Scientist: The target is an HNH endonuclease from Fusarium, or possibly one domain of it: MSKTPQAYSWEHKIPRGLVKDGVILHNALSEIYDSGNFAYEEVGANIVLTAFLEEPKDFLAQLVKKNAIKSPEPEKKE

The starting antibody Fv, numbered sequentially along each chain, is: VH: EVQLVESGGGLVQPGGSLRLSCAASGFTIEYASMHWVRQAPGKGLEWVAGIDLIRGGTYYADSVKGRFTISADTSKNTAYLQMNSLRAEDTAVYYCARSPNGYRSYFSYWGQGTLVTVSS VL: DIQMTQSPSSLSASVGDRVTITCRASQDISFFLAWYQQKPGKAPKLLISWANRLQSGVPSRFSGSGSGTDFTLTISSLQPEDFATYYCQQDQTYPLTFGQGTKVEIK

The predicted pose of the binder on its target:
């Protein structure tokens, strides 16, 4: 009847220089993905995030809103 | 490039103590989790302890709880395993390993190991 | 605690053979299983994470499958450098646990 679902993961890169605080980042990811649905580690110039949920598509903007990372764009127009 | 270098192994009598170090380079240990995995001569792999510096969690196998303490010093980018009340069955090669942070701990990077021998 | 049981404990095979190693978890671990290769005197090397994700630099003859409690590592055409001991490991929950290992020897 039911089938075992394939494992699905989504990889995201967060520039390491934008991270304000590791605890705030972890808490923000927990709010976005819930416990158990993500992992992250430093790879080169990035924190590489793996999530087991496809949404949200704009996760960087959400991290900025949650004060977990610095805004990557200058504050000019928007 | 990620490197993990263990040190501090050696010969120690039962009941003695030893402190292992794992010097990390190529990454900052806050953005990963650090672990110790041991292998007795001719035996399989046994996870011993882990530390998550972001969440401040420490985790231990039942076989070492109360005797071993994992810690880290972020200013030295180094993890430690303090081993007290050592027993003959603690004889093993001790590997330092790195896993992702969060809720998943597979070991993509390993040191070359340091031998701890507990014998009279 | 989650016990991981590998099968077989050892096997003999020839270069070119298809080799299958199984790993069974005592509880549902979803797809949170890794496979390692270890050669004598060396540290383990990660081959596969999360059941089927091949690590960078690992030859494509290695593949993993399974979910829940039953998992398989397959080597499609055994090469001389593949004679080693293979371990599975679950990362569903602490304590992290390894299988007892499967030694692959030359026939």
């Amino acid at each position: 009847m039911s089938k075992t679902p394939q494992a699905y993961s989504w990889e995201h890169k967060i520039p390491r220089g934008l991270v304000k605080d590791g605890v705030i980042l972890h808490n923000a990811l927990s709010e976005i993905y819930d416990s158990g649905n993500f992992a992250y580690e430093e790879v080169g110039a990035n924190i590489v995030l793996t999530a087991f949920l496809e949404e949200p598509k704009d996760f960087l903007a959400q991290l900025v809103k949650k004060n977990a990372i610095k805004s990557p764009e200058p504050e000019k127009k928007e | 490039e990620v490197q993990l270098v263990e040190s501090g192994g050696g010969l120690v009598q039962p009941g003695g103590s030893l402190r292992l170090s794992c010097a990390a380079s190529g990454f900052t240990i806050e953005y990963a989790s650090m672990h110790w995995v041991r292998q007795a001569p001719g035996k399989g792999l046994e996870w011993v302890a882990g530390i998550d510096l972001i969440r401040g969690g420490t985790y231990y196998a039942d076989s070492v709880k109360g005797r071993f303490t994992i810690s880290a010093d972020t200013s030295k980018n180094t993890a430690y395993l303090q081993m007290n009340s050592l027993r003959a069955e603690d004889t093993a090669v001790y590997y330092c390993a790195r896993s992702p942070n969060g809720y998943r701990s597979y070991f993509s990077y390993w040191g070359q190991g340091t031998l701890v021998t507990v014998s009279s | 605690d989650i016990q991981m049981t590998q099968s077989p404990s050892s096997l003999s095979a020839s270069v070119g053979d298809r080799v299958t190693i199984t790993c069974r978890a005592s509880q549902d671990i979803s797809f949170f299983l890794a496979w390692y290769q270890q050669k004598p005197g060396k540290a383990p090397k990660l081959l596969i994470s999360w059941a089927n994700r091949l690590q960078s630099g690992v030859p494509s003859r290695f593949s993993g499958s399974g979910s829940g409690t039953d998992f398989t590592l397959t080597i499609s055409s055994l090469q001389p450098e593949d004679f080693a001991t293979y371990y599975c490991q679950q990362d569903q929950t602490y304590p992290l646990t390894f299988g007892q290992g499967t030694k692959v020897e030359i026939k």

Colleague: All the structures and binding outcomes we discuss are computed predictions, not measurements.

Scientist: The first mutant combines heavy N101I and light F32W. The asparagine lies against target Y40, their backbones hydrogen-bonded, and the phenylalanine touches target F52. What happens?

Colleague: Predicted binding is about the same, so the starting design remains the running best. Isoleucine keeps the interactions with Y40, as a backbone bond needs no particular side chain. Tryptophan reaches target P5 as well as F52, while heavy R104 loses F52.

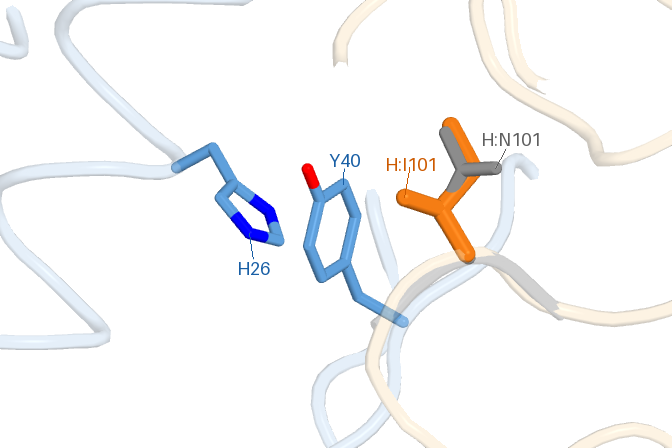
Heavy N101I beside target H26 and Y40, with the old side chain gray, the new one orange and target residues blue. Throughout, dashed lines are the polar contacts of just the one model drawn; some don't hold up in repeat predictions, and the text doesn't count them.

Scientist: What about heavy T28Y, Y31V and G102H? T28 hydrogen-bonds to target E42. Y31 rests on target V19, E42 and I47 and pairs with the E42 backbone, while G102 grazes target H26 and F38 through Y40.

Colleague: They are predicted to weaken binding greatly, and no reliable placement of the antibody emerges. Crowding or the loss of the ring at heavy 31 might contribute, but the effects cannot be separated.

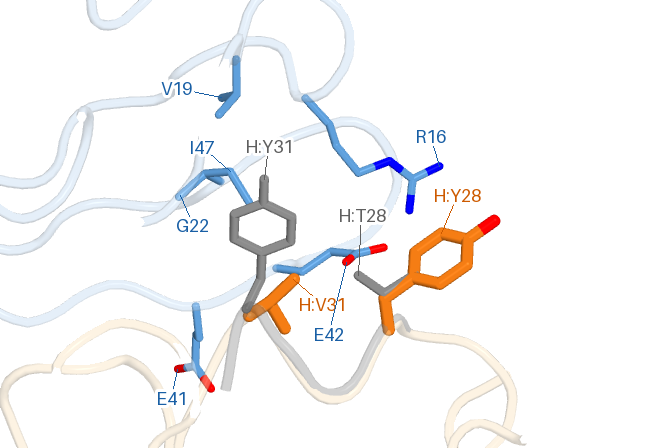
Heavy Y31V and T28Y laid onto the earlier pose, near target R16, V19, G22, E41, E42 and I47.

Scientist: Suppose heavy Y31L comes with heavy R98E. That arginine forms a salt bridge with target E41 and a hydrogen bond to the E42 backbone.

Colleague: This mutant is predicted to bind far worse, and its position on the target is uncertain. Glutamate facing these acidic residues would plausibly be repelled, though the leucine may also cost something.

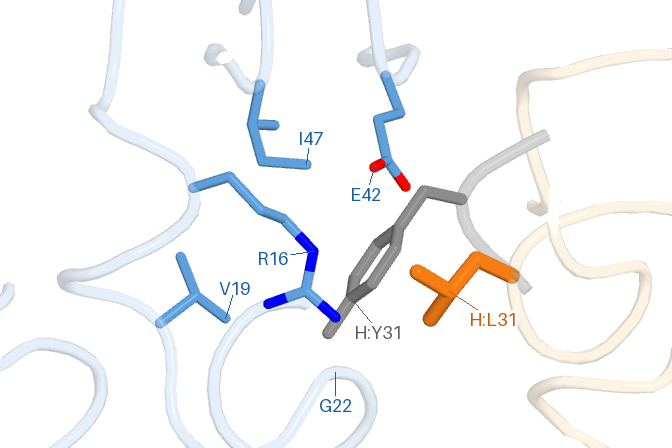
Heavy Y31L with target R16, V19, G22, E42 and I47.

Scientist: And heavy Y31F with heavy N101V, changing the residues on target I47 and Y40, respectively?

Colleague: The pair is predicted to strengthen binding and becomes the running best. Phenylalanine settles against target G22 and I47, without the backbone bond to E42. Valine preserves the pairing and packing with Y40. Light F31 gains target Q6, and heavy Y103 loses its backbone bond to target F38. Both mutations remove polar groups beside largely nonpolar surfaces, which may make burial easier.

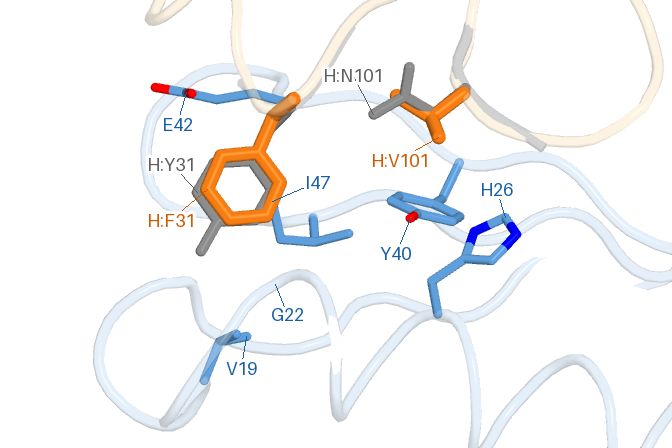
Heavy Y31F and N101V among target V19, G22, H26, Y40, E42 and I47.

Scientist: On that background come heavy I54V, S99G and Y103K. I54 touches target G22, V23, H26 and Y40, and S99 has no lasting contact. Y103 covers target S35, G36 and F38, hydrogen-bonding to S35.

Colleague: Together they are computed to be favorable, and all carry forward. Valine keeps the helix residues G22, V23 and H26, lysine retains only G36, and glycine brushes target E41. Heavy P100 now meets target A39, and heavy S108 hydrogen-bonds to E41. Perhaps glycine lets the CDR-H3 loop fit the target strand more closely.

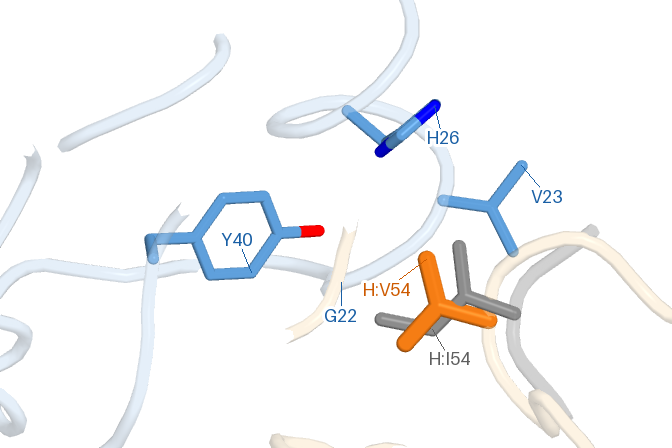
Heavy I54V beside target G22, V23, H26 and Y40.

Scientist: How do heavy F31E, P100H and R104T fare? F31 now sits among target R16, V19, G22, Y40 and I47. P100 touches target A39 and E41, and R104 bonds to the target G36 backbone.

Colleague: They are computed to be strongly unfavorable. Glutamate makes a salt bridge with R16 and histidine keeps proline's partners, but threonine has no steady contact. The antibody shifts, and heavy Y106 loses its hydrogen bond to E41. The new charge pair apparently cannot offset the disruption.

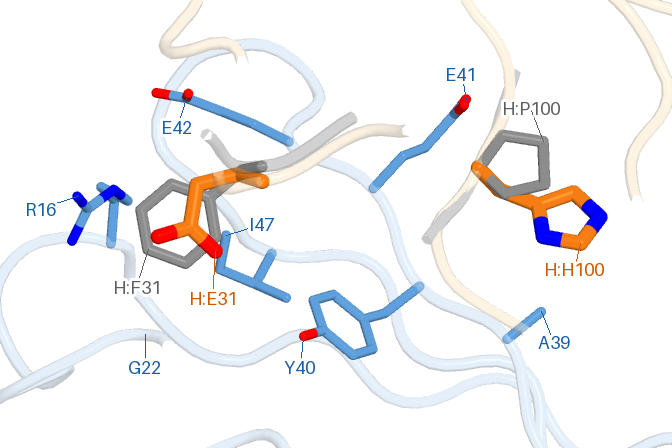
Heavy F31E and P100H with target R16, G22, A39 through E42, and I47.

Scientist: Take heavy V101T and light F31L. The valine lies on target Y40, and that phenylalanine on target F52.

Colleague: Binding is predicted to weaken sharply. Threonine still pairs with Y40, and leucine touches target Y8 and F52, but heavy T28 loses its backbone bond to target E42, and heavy Y106 its bond to E41. Burying a hydroxyl where valine has a methyl could be costly, as could removing the light chain ring.

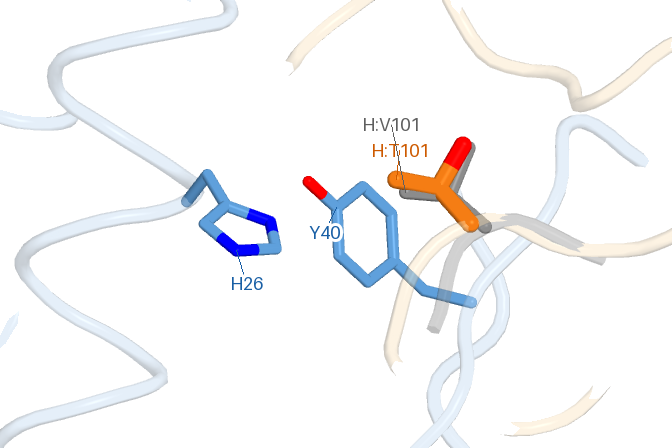
Heavy V101T next to target H26 and Y40.

Scientist: What if light F31Y, at that same F52 contact, accompanies heavy S108K, replacing the serine bonded to target E41?

Colleague: That mutant is predicted to bind much worse. Tyrosine touches target Q6 instead of F52. Lysine finds no stable partner despite the nearby acid, and heavy Y106 also lets go of E41. Those losses may outweigh new hydrogen bonds to target N27 and S35 elsewhere.

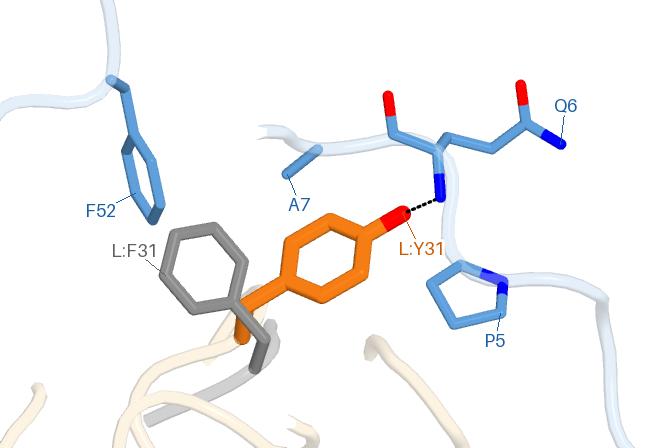
Light F31Y with target P5, Q6, A7 and F52.

Scientist: Next are heavy V101M, at the target Y40 contact, and light R53F, where arginine just skims target T50.

Colleague: The combination is computed to be highly unfavorable, with no dependable bound arrangement to inspect. Methionine may be too long for the space beside Y40, but the light chain mutation could equally be responsible.

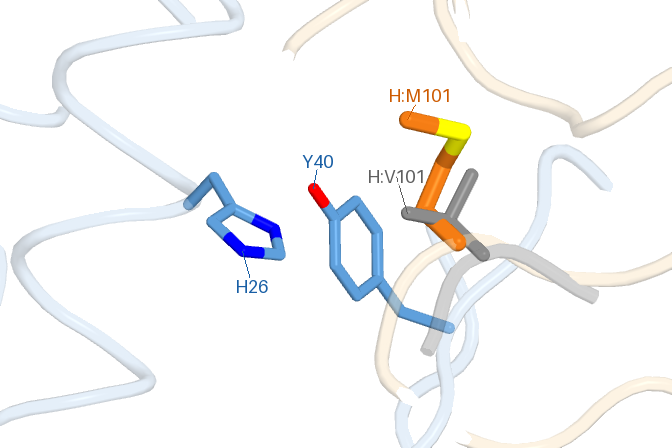
Heavy V101M near target H26 and Y40.

Scientist: Consider heavy R55K, V101N and K103Y. The current residues touch target H26, Y40 and G36, respectively.

Colleague: These are predicted to weaken binding. Lysine keeps H26, while the restored asparagine and tyrosine add hydrogen bonds to target Y40 and S35. Heavy S108, however, loses target E41. New hydrogen bonds may bring little when the same groups must give up bonds to water.

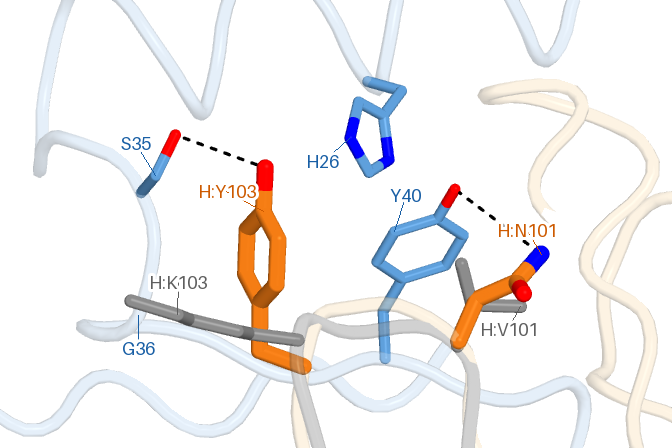
Heavy V101N and K103Y with target H26, S35, G36 and Y40.

Scientist: What about heavy T28R and K103L? Threonine bonds to target E42 through backbone and side chain, and lysine rests on target G36.

Colleague: The prediction is for far worse binding. Arginine keeps only the backbone bond, leucine stays on G36, and heavy F31 loses target R16. Losing the hydroxyl or exposing a greasy leucine might hurt, though these modest contact changes hardly explain so large a drop.

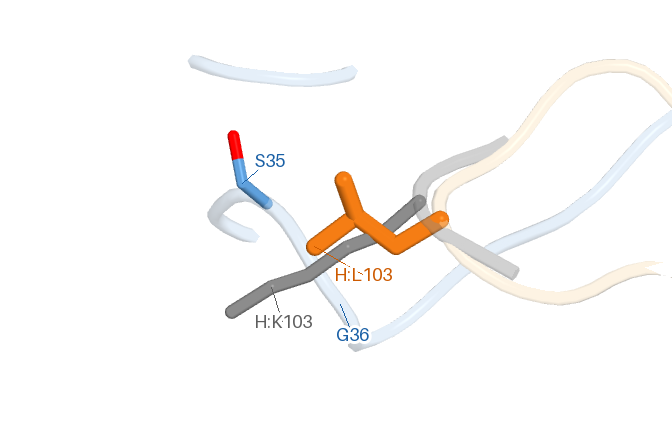
Heavy K103L beside target S35 and G36.

Scientist: Now heavy F31L and R98T. The ring lies between the target helix and I47, and arginine holds target E41 and the E42 backbone.

Colleague: This pair is computed to be unfavorable. Leucine reaches target R16 and I47 but not V19, G22 or Y40, and threonine makes no persistent contact. Both replacements may simply be too small to span their sites.

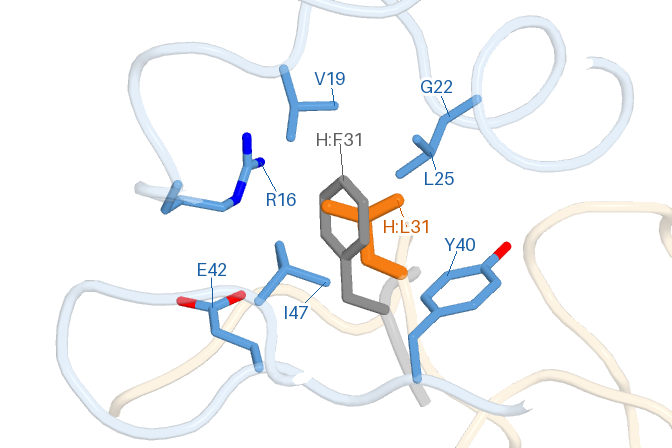
Heavy F31L among target R16, V19, G22, L25, Y40, E42 and I47.

Scientist: How about heavy G102E with light S30I and F32Y? Glycine lightly touches target F38, serine has no regular partner, and phenylalanine meets target F52.

Colleague: They are predicted to weaken binding substantially. Glutamate lies against target F38 and A39, both it and tyrosine bond to the target G36 backbone, and isoleucine stays unengaged. Meanwhile heavy K103 leaves G36, and heavy Y106 and S108 release target E41. Accommodating a larger, charged residue may distort the loop.

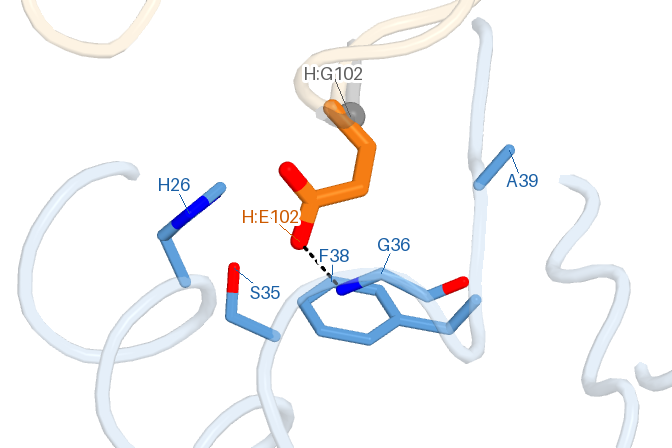
Heavy G102E with target H26, S35, G36, F38 and A39.

Scientist: And heavy F27K with R98Y? F27 only grazes target E42, while R98 supplies the salt bridge to target E41.

Colleague: Computed binding is essentially unchanged, so the running best stays. Tyrosine merely brushes E41 and E42, but lysine bonds to the E42 backbone, and heavy E30 gains a salt bridge with target R16. These gains may compensate, suggesting that the arginine is replaceable in some settings.

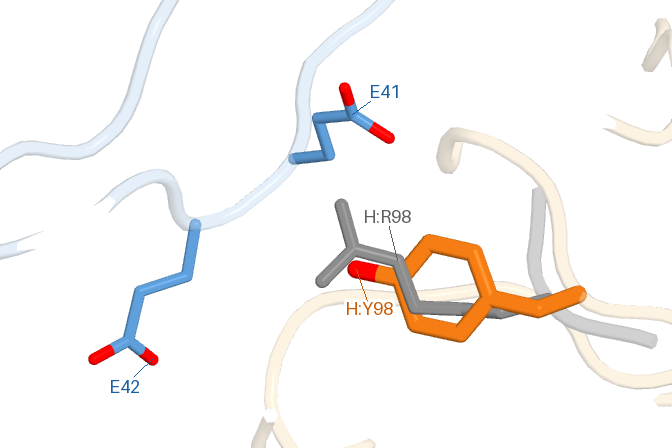
Heavy R98Y beside target E41 and E42.

Scientist: Suppose that salt-bridging arginine changes through heavy R98N, alongside heavy V54Q, where valine touches target G22, V23 and H26.

Colleague: The mutant is predicted to bind far worse, and its contacts cannot be assigned with confidence. Glutamine may suit the helix surface poorly, and asparagine lacks arginine's reach and charge.

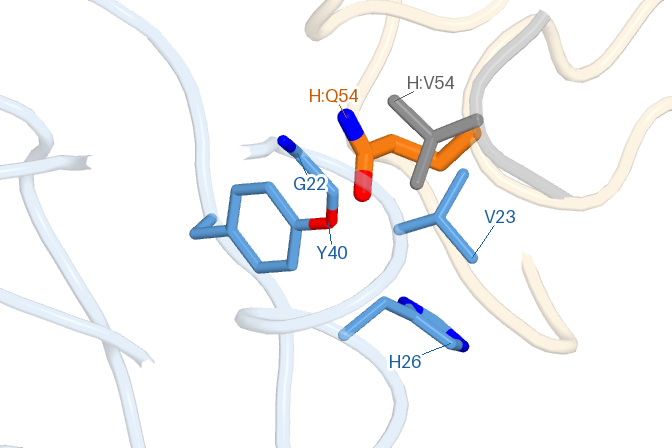
Heavy V54Q laid onto the earlier pose, with target G22, V23, H26 and Y40.

Scientist: What do heavy T28E and K103W do, replacing the threonine bonded to target E42 and the lysine on target G36?

Colleague: They are computed to be unfavorable. Tryptophan covers target S35 and G36 and hydrogen-bonds to S35, but glutamate keeps only the backbone bond to E42. Placing one acid beside another may cost more than the ring supplies.

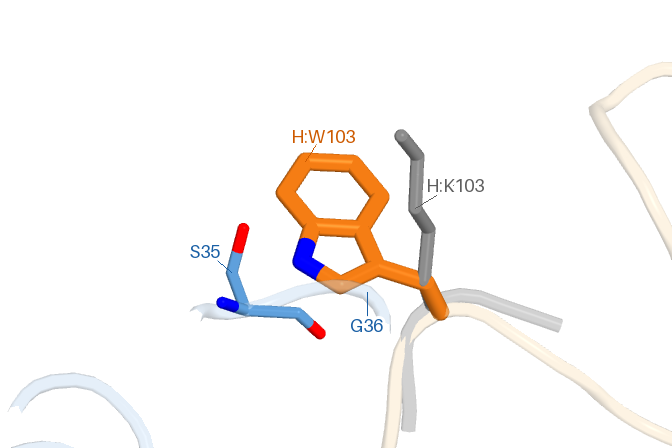
Heavy K103W next to target S35 and G36.

Scientist: Take heavy E30L and G102S. In the running best, E30 has no consistent target contact, and G102 skims target F38.

Colleague: This mutant is predicted to bind better and becomes the running best. Serine hydrogen-bonds to the F38 backbone and nestles against target A39, while leucine just reaches target G22. Heavy T28 loses its side-chain bond to target E42, and heavy V54 loses G22. Serine seems small enough to engage the strand without crowding, although leucine may contribute too.

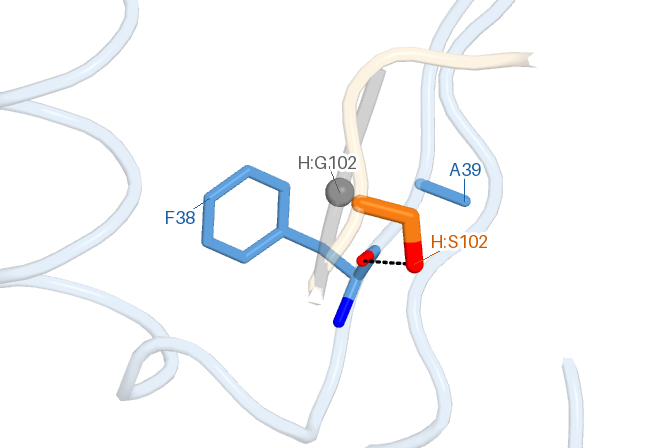
Heavy G102S with target F38 and A39.

Scientist: Which design is best overall?

Colleague: That one, which is predicted to bind far better than the start. It carries heavy E30L, Y31F, I54V, S99G, N101V, G102S and Y103K, with the light chain unchanged: VH: EVQLVESGGGLVQPGGSLRLSCAASGFTILFASMHWVRQAPGKGLEWVAGIDLVRGGTYYADSVKGRFTISADTSKNTAYLQMNSLRAEDTAVYYCARGPVSKRSYFSYWGQGTLVTVSS VL: DIQMTQSPSSLSASVGDRVTITCRASQDISFFLAWYQQKPGKAPKLLISWANRLQSGVPSRFSGSGSGTDFTLTISSLQPEDFATYYCQQDQTYPLTFGQGTKVEIK

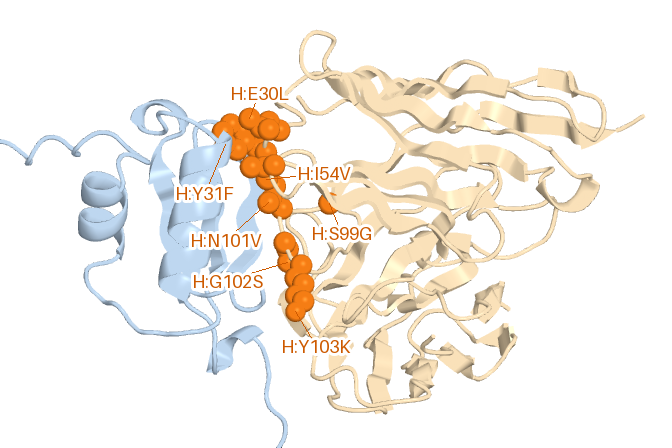
The whole final complex, with the target pale blue, the binder pale orange and side chains that differ from the start as orange spheres.

Scientist: So what does this target want from a binder?

Colleague: The predictions favor a CDR-H3 loop fitted along the target strand from F38 to E42. That means a compact nonpolar residue at heavy 101, pairing with the Y40 backbone, and a small hydrogen-bonding one at heavy 102. Heavy R98, Y106 and S108 give target E41 a positive charge and hydroxyl partners, while heavy K103 and R104 meet target G36.

Around this, they favor phenylalanine at heavy 31 between the target helix and I47, valine at heavy 54 against target V23 and H26, and threonine at heavy 28 beside target E42. The aromatic light F31, F32 and W50 gather around target F52.

They disfavor mutants that remove the ring at heavy 31, put bulk or charge at heavy 102, or give up hydrogen bonds to target E41 without compensation. Added contacts alone are a poor guide to predicted binding. Since every mutant combines mutations, each preference at a single position remains an inference.